# Side-chain swaps in an antibody Fv against an abortive infection protein-like domain

The target is an abortive infection protein-like C-terminal domain-containing protein from Micrococcales.

Target sequence: MGNRCVGVLEALSAHVYDPAVHCPPGATVPPVDRTDIRIGAYIDQRLPGKSNEELRGLTKKASALSHKMKHSPKADRTTTGITADAVILLANILRRLEDG

Starting Fv, with each chain numbered sequentially: VH: DVQLQESGPSLVKPSQTLSLTCSVTGDDITLFGWSWIRKFPGNRLEYMGYVSFDGDANYNPSLKSRISITRDTSKNQYYLDLNSVTTEDTATYYCANNKLDYWGQGTLVTVSA VL: DIVLTQSPATLSVTPGNSVSLSCRASQSVENKLHWYQQKSHESPRLLIKFGKHLMSGIPSRFSGSGSGTDFTLSINSVETEDFGMYFCQQKYSSNRTFGGGTKLEIK

Modelled complex:
């Protein structure tokens, strides 16, 4: 999982996350590198309700995996590859929600 | 910070193609999509369409036969082509990001003989 | 097409008074309704996202409410800088549409 995947997620997160919409009044705006928190809040707002449960869950797990791997770079080749694929899926989910 | 700037002719003759360029700075145009909007005399706004992150376009059905929105990722630019214009296409044309929170300054295009 | 009908078309108000601007959608747009202000010779400015979320830098005298088909933009104690056009815009469908606008002018 290279720094390029981290940079893409931070750019996508910065684009979709809006404190005016996704940060409750009085709460602290999550740091830029906590893309998992930022994307989670975005997804909760864009994909509410039981009918979106699976897509919301998929997106949050992909985000959590990407965050975990950023902080644990000892992953083998197979796990690194799967995480990169999850980042791509996550990026496309975010793009389709914003562009659709 | 994201900045958008429209460029192109200010006068176009009827039946010709109106072609505009939007130059984008401060953002990579491949991350998300980009829109064209126009404002008619009388202050009515019309959403014309967008090009999405993957290069696909979606158009206002009223314009679908005449409109093309494309991009050049190497120049960080995207384009509007509107064919077969009439005087009813006289408007101020805006480029904007897909969220519509960053807009260009707008360019007035007059269609007249 | 989702038609957004704004009313009134023109609203004359004395500064200091409060106003409400209406936007009605021809079908539910859920919460995907946004409000813009456009002053003379300026580009549109986003005021409110998702019917109710006030953008950073927009005065707190602005607020929004509603969901589904009926949305309201409220301005408490209108100031002279608030005069201009107000548009609602939906992003529920890929064919995004604007309302016809409300012109807010000095009485």
């Amino acid at each position: 999982m290279g720094n390029r995947c981290v940079g893409v997620l931070e750019a996508l997160s910065a684009h979709v996350y809006d404190p005016a919409v996704h940060c409750p009044p009085g709460a602290t705006v999550p740091p830029v590198d906590r893309t998992d928190i930022r994307i989670g809040a975005y997804i909760d707002q864009r994909l509410p309700g039981k009918s979106n449960e699976e897509l919301r869950g998929l997106t949050k797990k992909a985000s959590a995996l990407s965050h975990k791997m950023k902080h644990s770079p000892k992953a083998d080749r197979t796990t690194t590859g799967i995480t990169a694929d999850a980042v791509i899926l996550l990026a496309n989910i975010l793009r389709r929600l914003e562009d659709g | 910070d994201v900045q958008l700037q429209e460029s192109g002719p200010s006068l176009v003759k009827p039946s010709q193609t109106l072609s505009l360029t939007c130059s984008v700075t401060g953002d990579d145009i491949t991350l998300f999509g980009w829109s064209w909007i126009r404002k008619f005399p009388g202050n009515r706004l019309e959403y014309m369409g967008y090009v999405s992150f993957d290069g696909d376009a979606n158009y206002n059905p009223s314009l679908k036969s005449r409109i093309s929105i494309t991009r050049d990722t190497s120049k960080n630019q995207y384009y509007l082509d509107l064919n077969s214009v009439t005087t009813e296409d006289t408007a101020t044309y805006y480029c904007a990001n897909n969220k519509l929170d960053y807009w260009g300054q707008g360019t007035l295009v007059t269609v007249s003989a | 097409d989702i038609v957004l009908t704004q009313s009134p078309a023109t609203l004359s108000v004395t500064p200091g008074n409060s106003v409400s601007l209406s936007c009605r959608a021809s079908q539910s747009v859920e919460n995907k309704l946004h409000w813009y202000q456009q002053k003379s010779h300026e580009s549109p400015r986003l005021l409110i996202k998702f019917g109710k979320h006030l953008m950073s830098g927009i005065p707190s005298r602005f607020s929004g409410s509603g969901s589904g088909t009926d949305f309201t933009l409220s301005i408490n104690s209108v100031e002279t800088e608030d005069f201009g056009m107000y548009f609602c815009q939906q992003k529920y469908s890929s064919n995004r549409t604007f309302g016809g606008g409300t012109k807010l002018e000095i009485k």

All structures and binding effects here are computed predictions, not measurements.

## Heavy-chain F32T and K99Y

The starting design serves as the reference. Its heavy-chain F32 nestles among the target's L12, H15, V16, R95 and E98, while heavy-chain K99 rests against H15 and hydrogen-bonds to its backbone.

F32T with K99Y on the target: a large predicted impairment. The mutant has no reliable modelled pose. Threonine may be too small to replace the ring, though either swap could be responsible.

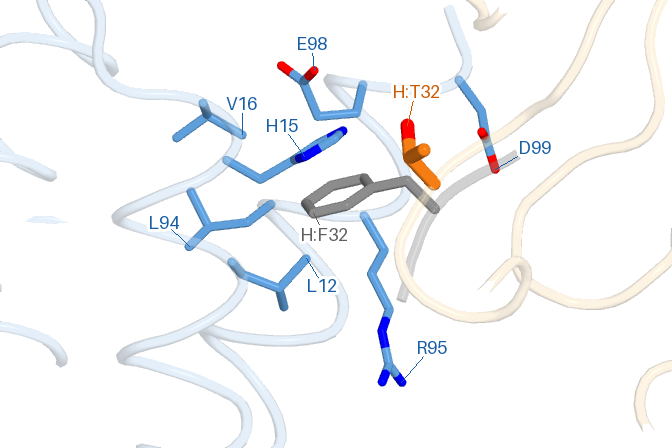
Heavy-chain F32T near the target's L12, H15, V16 and R95, with the old side chain gray, the new one orange and target residues blue. These views use one predicted model apiece and draw its polar contacts as dashes; the text follows the consensus of the predictions, so the two can differ.

## Light-chain H53I and M55D

Light-chain H53 lies against the target's A20 and V21 and hydrogen-bonds to the A20 backbone. Light-chain M55 only grazes D18, A20 and V21.

For this mutant, predicted binding persists about unchanged, and the reference stays. I53 keeps the packing without the hydrogen bond, and D55 makes no lasting contact, suggesting that neither that bond nor the methionine is essential.

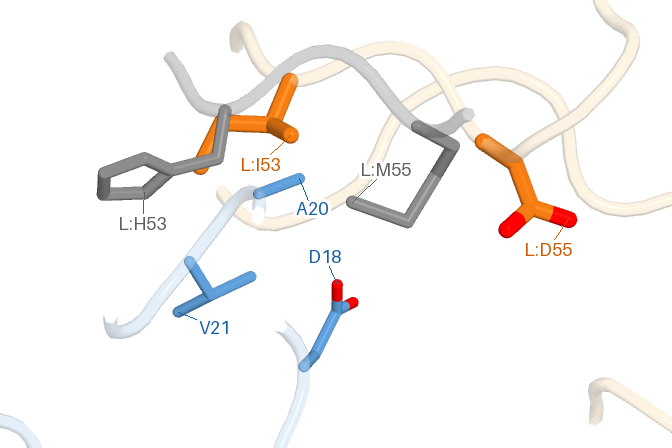
Light-chain H53I and M55D beside the target's D18, A20 and V21.

## Heavy-chain T30P and F53Y

Heavy-chain T30 makes a backbone hydrogen bond to the target's R95. Heavy-chain F53 covers R95, R96 and D99, and its backbone bonds to D99.

The pair is predicted to impair binding and is dropped. Y53 reaches the target's N92 and hydrogen-bonds to R96, but P30 trades the R95 bond for contact with H15. Heavy-chain N98 also loses its bond to the target's E98 backbone. Proline's rigidity may unsettle the loop.

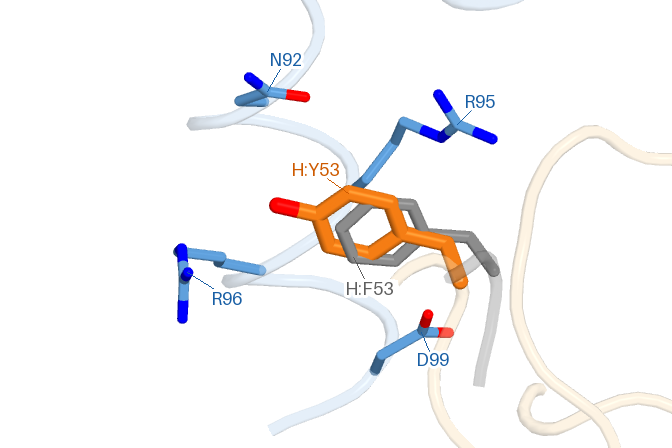
Heavy-chain F53Y with the target's N92, R95, R96 and D99.

## Heavy-chain G33D and D54N

The backbone of heavy-chain G33 hydrogen-bonds to the target's D99, and heavy-chain D54 forms a salt bridge with R96.

G33D with D54N on the target: a severe predicted impairment, with no trustworthy pose. The reference stands. Plausibly, D33 crowds and repels the target's D99, while neutral N54 gives up the attraction to R96.

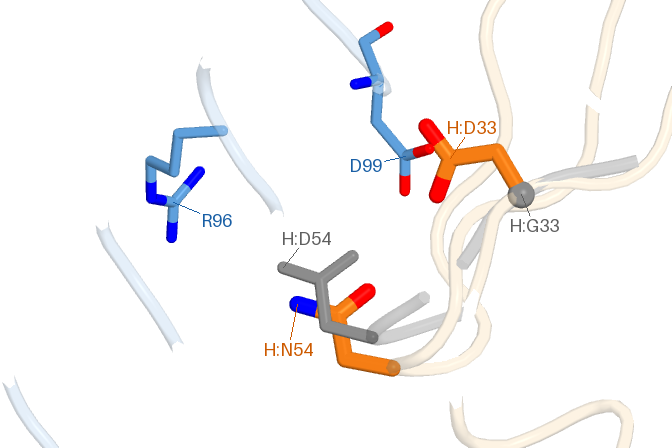
Heavy-chain G33D and D54N, overlaid on the reference pose near the target's R96 and D99.

## Heavy-chain L31I and F53D

Heavy-chain L31 holds the target's R95 through a backbone hydrogen bond, and heavy-chain F53 spans R95, R96 and D99.

For this mutant, predicted binding deteriorates, so it is set aside. I31 keeps its bond and touches the target's H15. D53 gains a salt bridge to R95 but brings negative charge close to D99 and loses the backbone bond to it, which may cost more than the bridge earns.

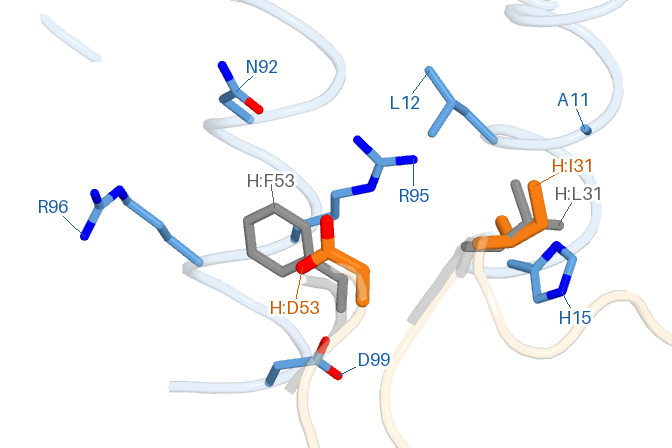
Heavy-chain F53D and L31I with the target's H15, R95, R96 and D99.

## Heavy-chain F32Y and light-chain K91H

Heavy-chain F32 sits in the patch around the target's L12 and V16. Light-chain K91 hydrogen-bonds to the target's E98 backbone.

These swaps are predicted to impair binding badly and are not kept. No dependable pose emerges. Tyrosine's hydroxyl may be unwelcome in a partly hydrophobic patch, and histidine lacks lysine's reach and reliable charge.

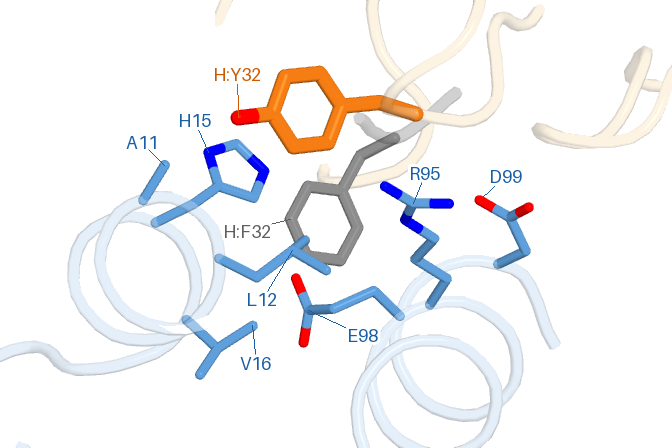
Heavy-chain F32Y among the target's L12, H15, V16, R95 and E98.

## Heavy-chain F32Y and F53Y

Each heavy-chain ring gains a hydroxyl. In the reference both touch the target's R95, with F32 extending toward L12 and V16, and F53 toward R96 and D99.

The double tyrosine on the target: a large predicted impairment, so the reference remains. Its pose is uncertain. Y53 stayed docked when paired with P30, which points suspicion at Y32.

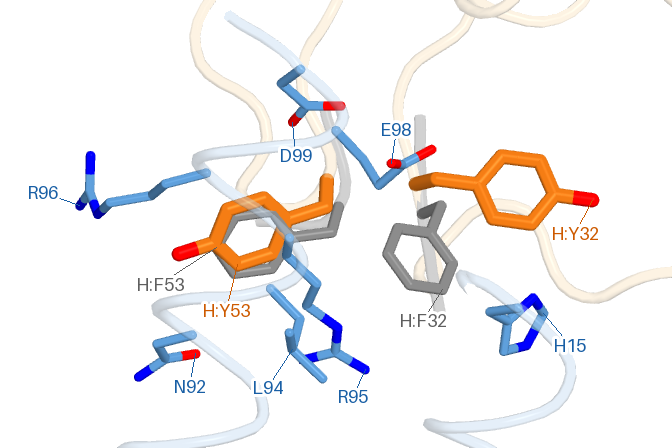
Heavy-chain F32Y and F53Y near the target's H15, R95, R96 and D99.

## Heavy-chain L31A and F32W

Heavy-chain L31 bonds to the target's R95 through its backbone, while neighboring F32 contacts L12, H15, V16, R95 and E98.

For this mutant, binding is expected to stay about level, and the reference is retained. A31 preserves the backbone bond. W32 keeps the old contacts, adds the target's L94 and hydrogen-bonds to H15, although heavy-chain T30 and N98 each lose a bond. A larger ring can apparently fit, at least beside alanine, so bulk alone is unlikely to explain the tyrosine results.

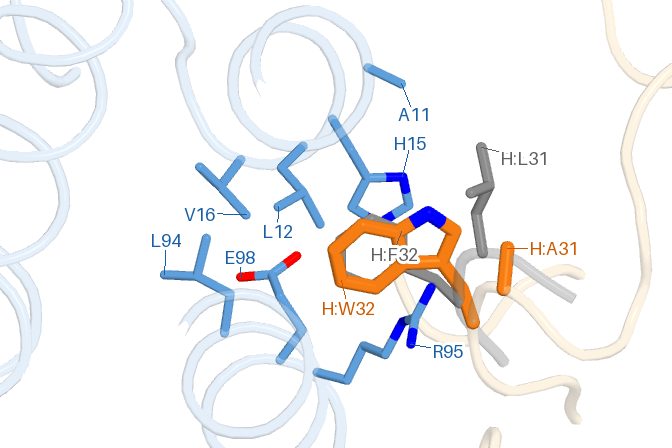
Heavy-chain F32W and L31A with the target's L12, H15, V16, L94 and R95.

## Light-chain F50Y and L54M

Light-chain F50 leans on the target's V21, Q45 and R46. Light-chain L54 just brushes A20.

The pair appears to have no real effect on predicted binding and is not adopted. Y50 keeps the target's V21 and Q45 but loses R46, and M54 remains marginal. Retaining an aromatic ring at light-chain 50 may be enough.

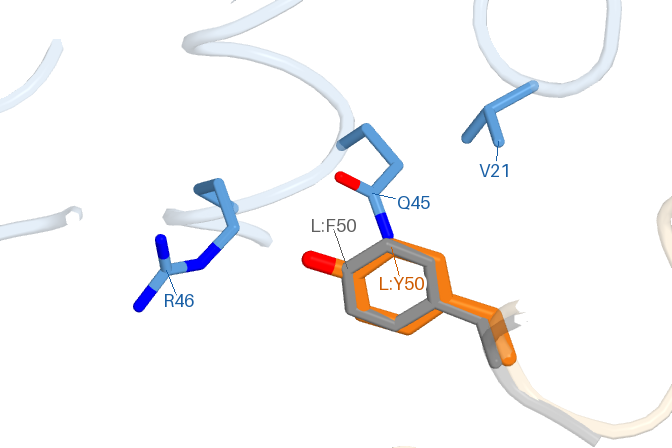
Light-chain F50Y against the target's V21, Q45 and R46.

## Heavy-chain N98T and K99S

Heavy-chain N98 hydrogen-bonds to the target's D99 and to the backbone of E98. Heavy-chain K99 bonds to the H15 backbone.

N98T with K99S on the target: a predicted impairment, leaving the reference in place. T98 keeps only D99, and S99 bonds to the target's E98 instead of H15. The shorter side chains seem unable to reach the backbone groups that the originals held.

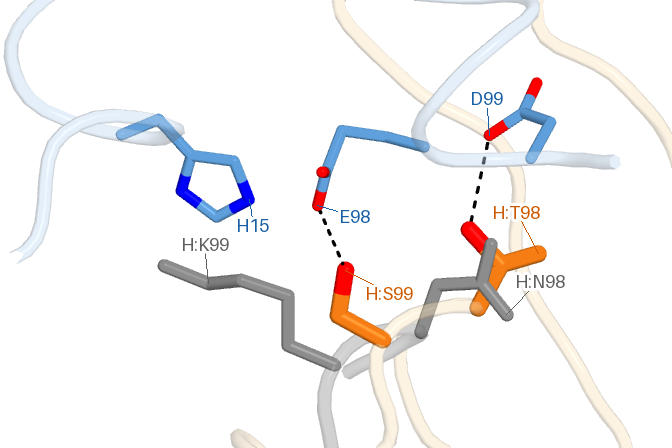
Heavy-chain N98T and K99S near the target's H15, E98 and D99.

## Heavy-chain N98D and light-chain F50L

Heavy-chain N98 links the target's E98 and D99, and light-chain F50 covers V21, Q45 and R46.

For this mutant, predicted binding weakens, and it is discarded. D98 bonds to the target's H15 instead and sits near the like-charged E98, while heavy-chain G33 loses its bond to D99. L50 touches only V21. Repulsion and reduced packing may both contribute.

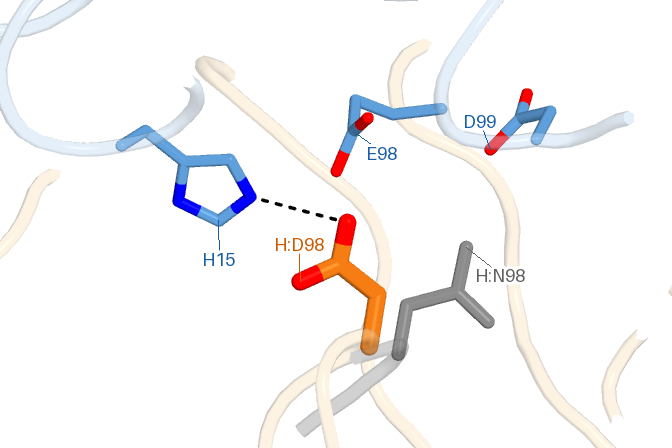
Heavy-chain N98D with the target's H15, E98 and D99.

## Heavy-chain F53I and light-chain F50K

Heavy-chain F53 lies over the target's R95, R96 and D99, and light-chain F50 over V21, Q45 and R46.

Replacing both rings is predicted to impair binding sharply, so the reference holds. No convincing pose is found. Isoleucine lacks a flat face to lay against the target's arginines, and lysine could repel R46, but the two effects cannot be separated.

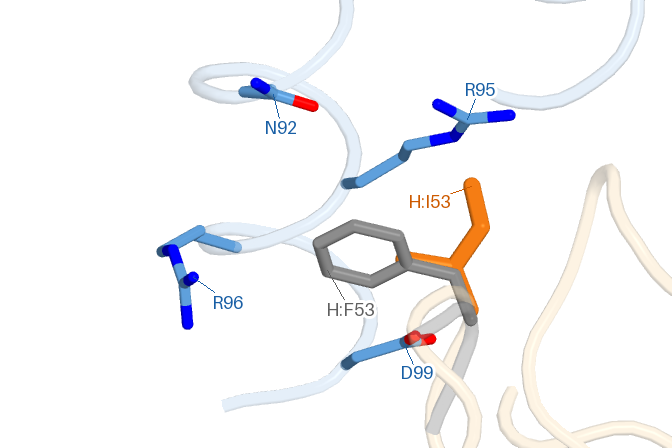
Heavy-chain F53I, overlaid on the reference pose near the target's R95, R96 and D99.

## Heavy-chain F32Y and N98T

Heavy-chain F32 fills the patch formed by the target's L12, H15, V16, R95 and E98. Heavy-chain N98 bonds to E98 and D99.

F32Y with N98T on the target: a large predicted impairment, and neither is kept. Y32 retains only the target's H15, and T98 only D99. F32Y is never tested alone, but it fares very poorly with every partner, consistent with a hydroxyl that this patch cannot accommodate.

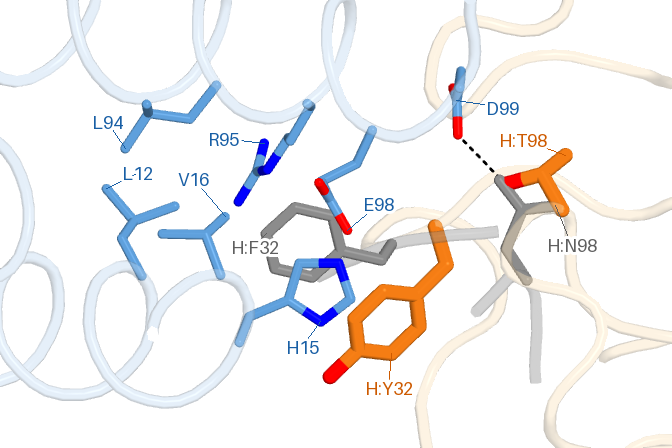
Heavy-chain F32Y and N98T with the target's L12, H15, V16, E98 and D99.

## Heavy-chain L31Y and S52R

Heavy-chain L31 contributes a backbone bond to the target's R95, and heavy-chain S52 rests against D99.

For this mutant, predicted binding improves, and it becomes the reference. Y31 keeps the bond and spreads over the target's A11, L12 and H15. R52 lies against the acidic D99, though also near the positive R96. Heavy-chain Y50 gains a bond to the target's G100 backbone, while light-chain R96 loses one to D99. Broader helix coverage is a plausible reason, but either swap could supply the gain.

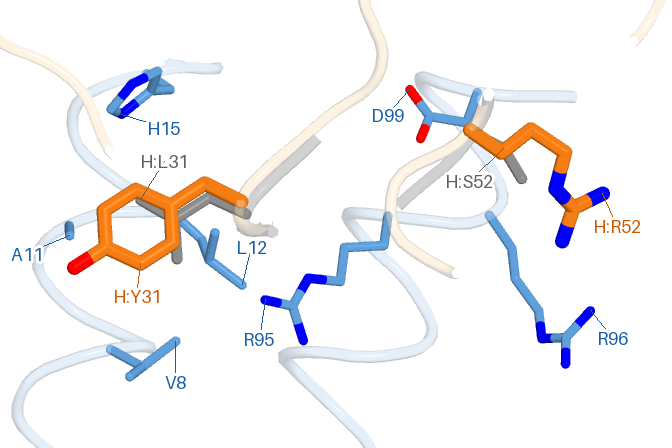
Heavy-chain L31Y and S52R with the target's A11, L12, H15, R96 and D99.

## Light-chain K32N and S94I

Light-chain K32 holds a positive charge close to the target's R46. Light-chain S94 only skims G100.

The pair is predicted to improve binding and is carried forward as the new reference. N32 has little contact with the target's R46, and I94 has no stable target contact. Light-chain F50 now settles against R46, and heavy-chain R52 takes over the G100 bond from heavy-chain Y50. Relief of charge repulsion is the likeliest explanation, though K32N is not isolated.

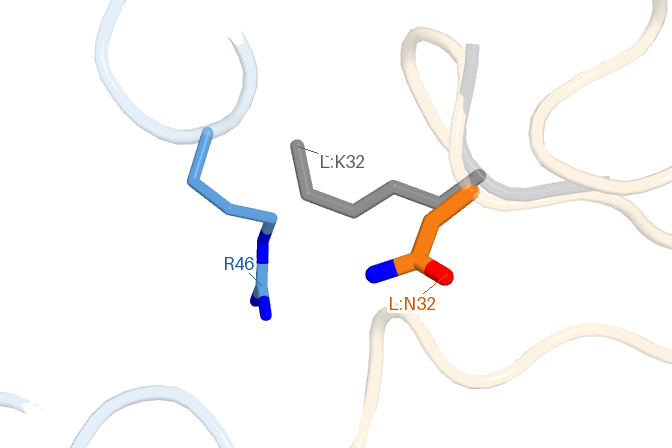
Light-chain K32N beside the target's R46.

## Heavy-chain K99S and light-chain F50I

In the current reference, heavy-chain K99 bonds to the target's H15 backbone, and light-chain F50 contacts V21, Q45 and R46.

K99S with F50I on the target: a predicted impairment, so the reference is unchanged. S99 makes no persistent contact, I50 reaches only V21, and heavy-chain Y31 slips off H15. Both replacements are probably too short.

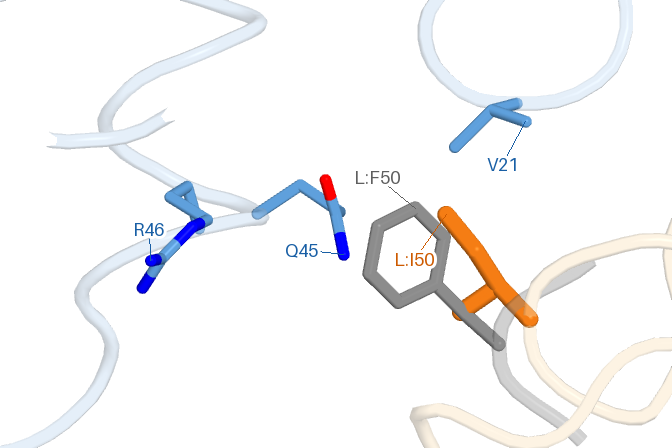
Light-chain F50I with the target's V21, Q45 and R46.

## Light-chain N32F and F50L

Light-chain N32 sits at the fringe of the target's R46, while light-chain F50 stretches across V21, Q45 and R46.

For this mutant, predicted binding declines, and it is not retained. F32 meets the target's R46, but L50 keeps only V21. Heavy-chain D27 and Y31 lose their packing against H15, and light-chain R96 loses a bond to the target's E98. A ring at light-chain 32 seemingly cannot substitute for one at 50.

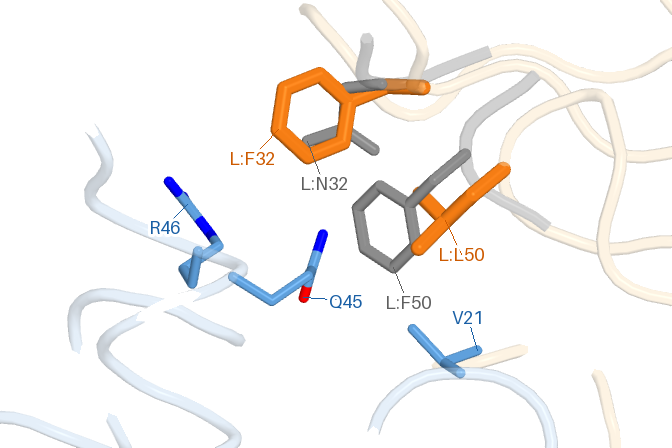
Light-chain F50L and N32F near the target's V21, Q45 and R46.

## What this target wants from a binder

The best design carries heavy-chain L31Y and S52R with light-chain K32N and S94I. It has a confidently modelled interface and is predicted to bind far better than the start.

Final sequence: VH: DVQLQESGPSLVKPSQTLSLTCSVTGDDITYFGWSWIRKFPGNRLEYMGYVRFDGDANYNPSLKSRISITRDTSKNQYYLDLNSVTTEDTATYYCANNKLDYWGQGTLVTVSA VL: DIVLTQSPATLSVTPGNSVSLSCRASQSVENNLHWYQQKSHESPRLLIKFGKHLMSGIPSRFSGSGSGTDFTLSINSVETEDFGMYFCQQKYSINRTFGGGTKLEIK

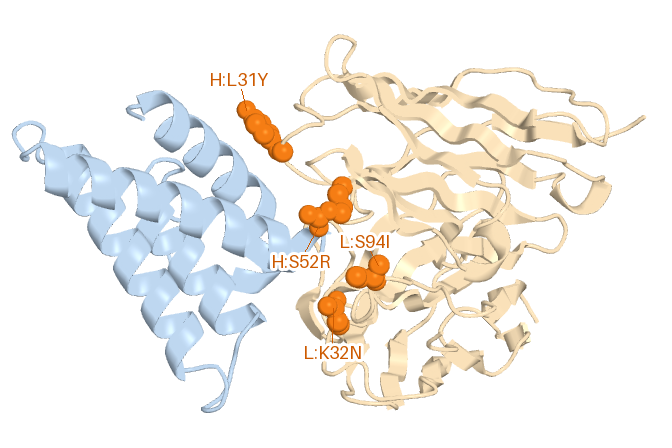
The final complex, with the target pale blue, the binder pale orange and side chains that differ from the start as orange spheres.

The predictions favor aromatic rings at the main packing sites. Heavy-chain F32 fills the patch around the target's L12, V16 and L94, with Y31 alongside over A11, L12 and H15. Heavy-chain F53 covers R95 and D99, and light-chain F50 spans V21, Q45 and R46. Tryptophan at heavy-chain 32 and tyrosine at light-chain 50 look tolerable.

They also favor a hydrogen-bond network around the target's C-terminal end. The backbones of heavy-chain 30 and 31 hold R95, heavy-chain G33, Y50 and N98 hold D99, and heavy-chain R52 reaches G100. Heavy-chain N98 and light-chain K91 and R96 engage the target's E98. Elsewhere, long lysines suit heavy-chain 99, which reaches the H15 backbone, and light-chain 49, which pairs with D18.

Since every swap comes paired, the cautions are inferences. The predictions disfavor tyrosine or threonine at heavy-chain 32, nonaromatic residues at heavy-chain 53 and light-chain 50, shorter side chains at heavy-chain 98 and 99, acidic groups beside the target's E98 and D99, and positive charge facing its R46.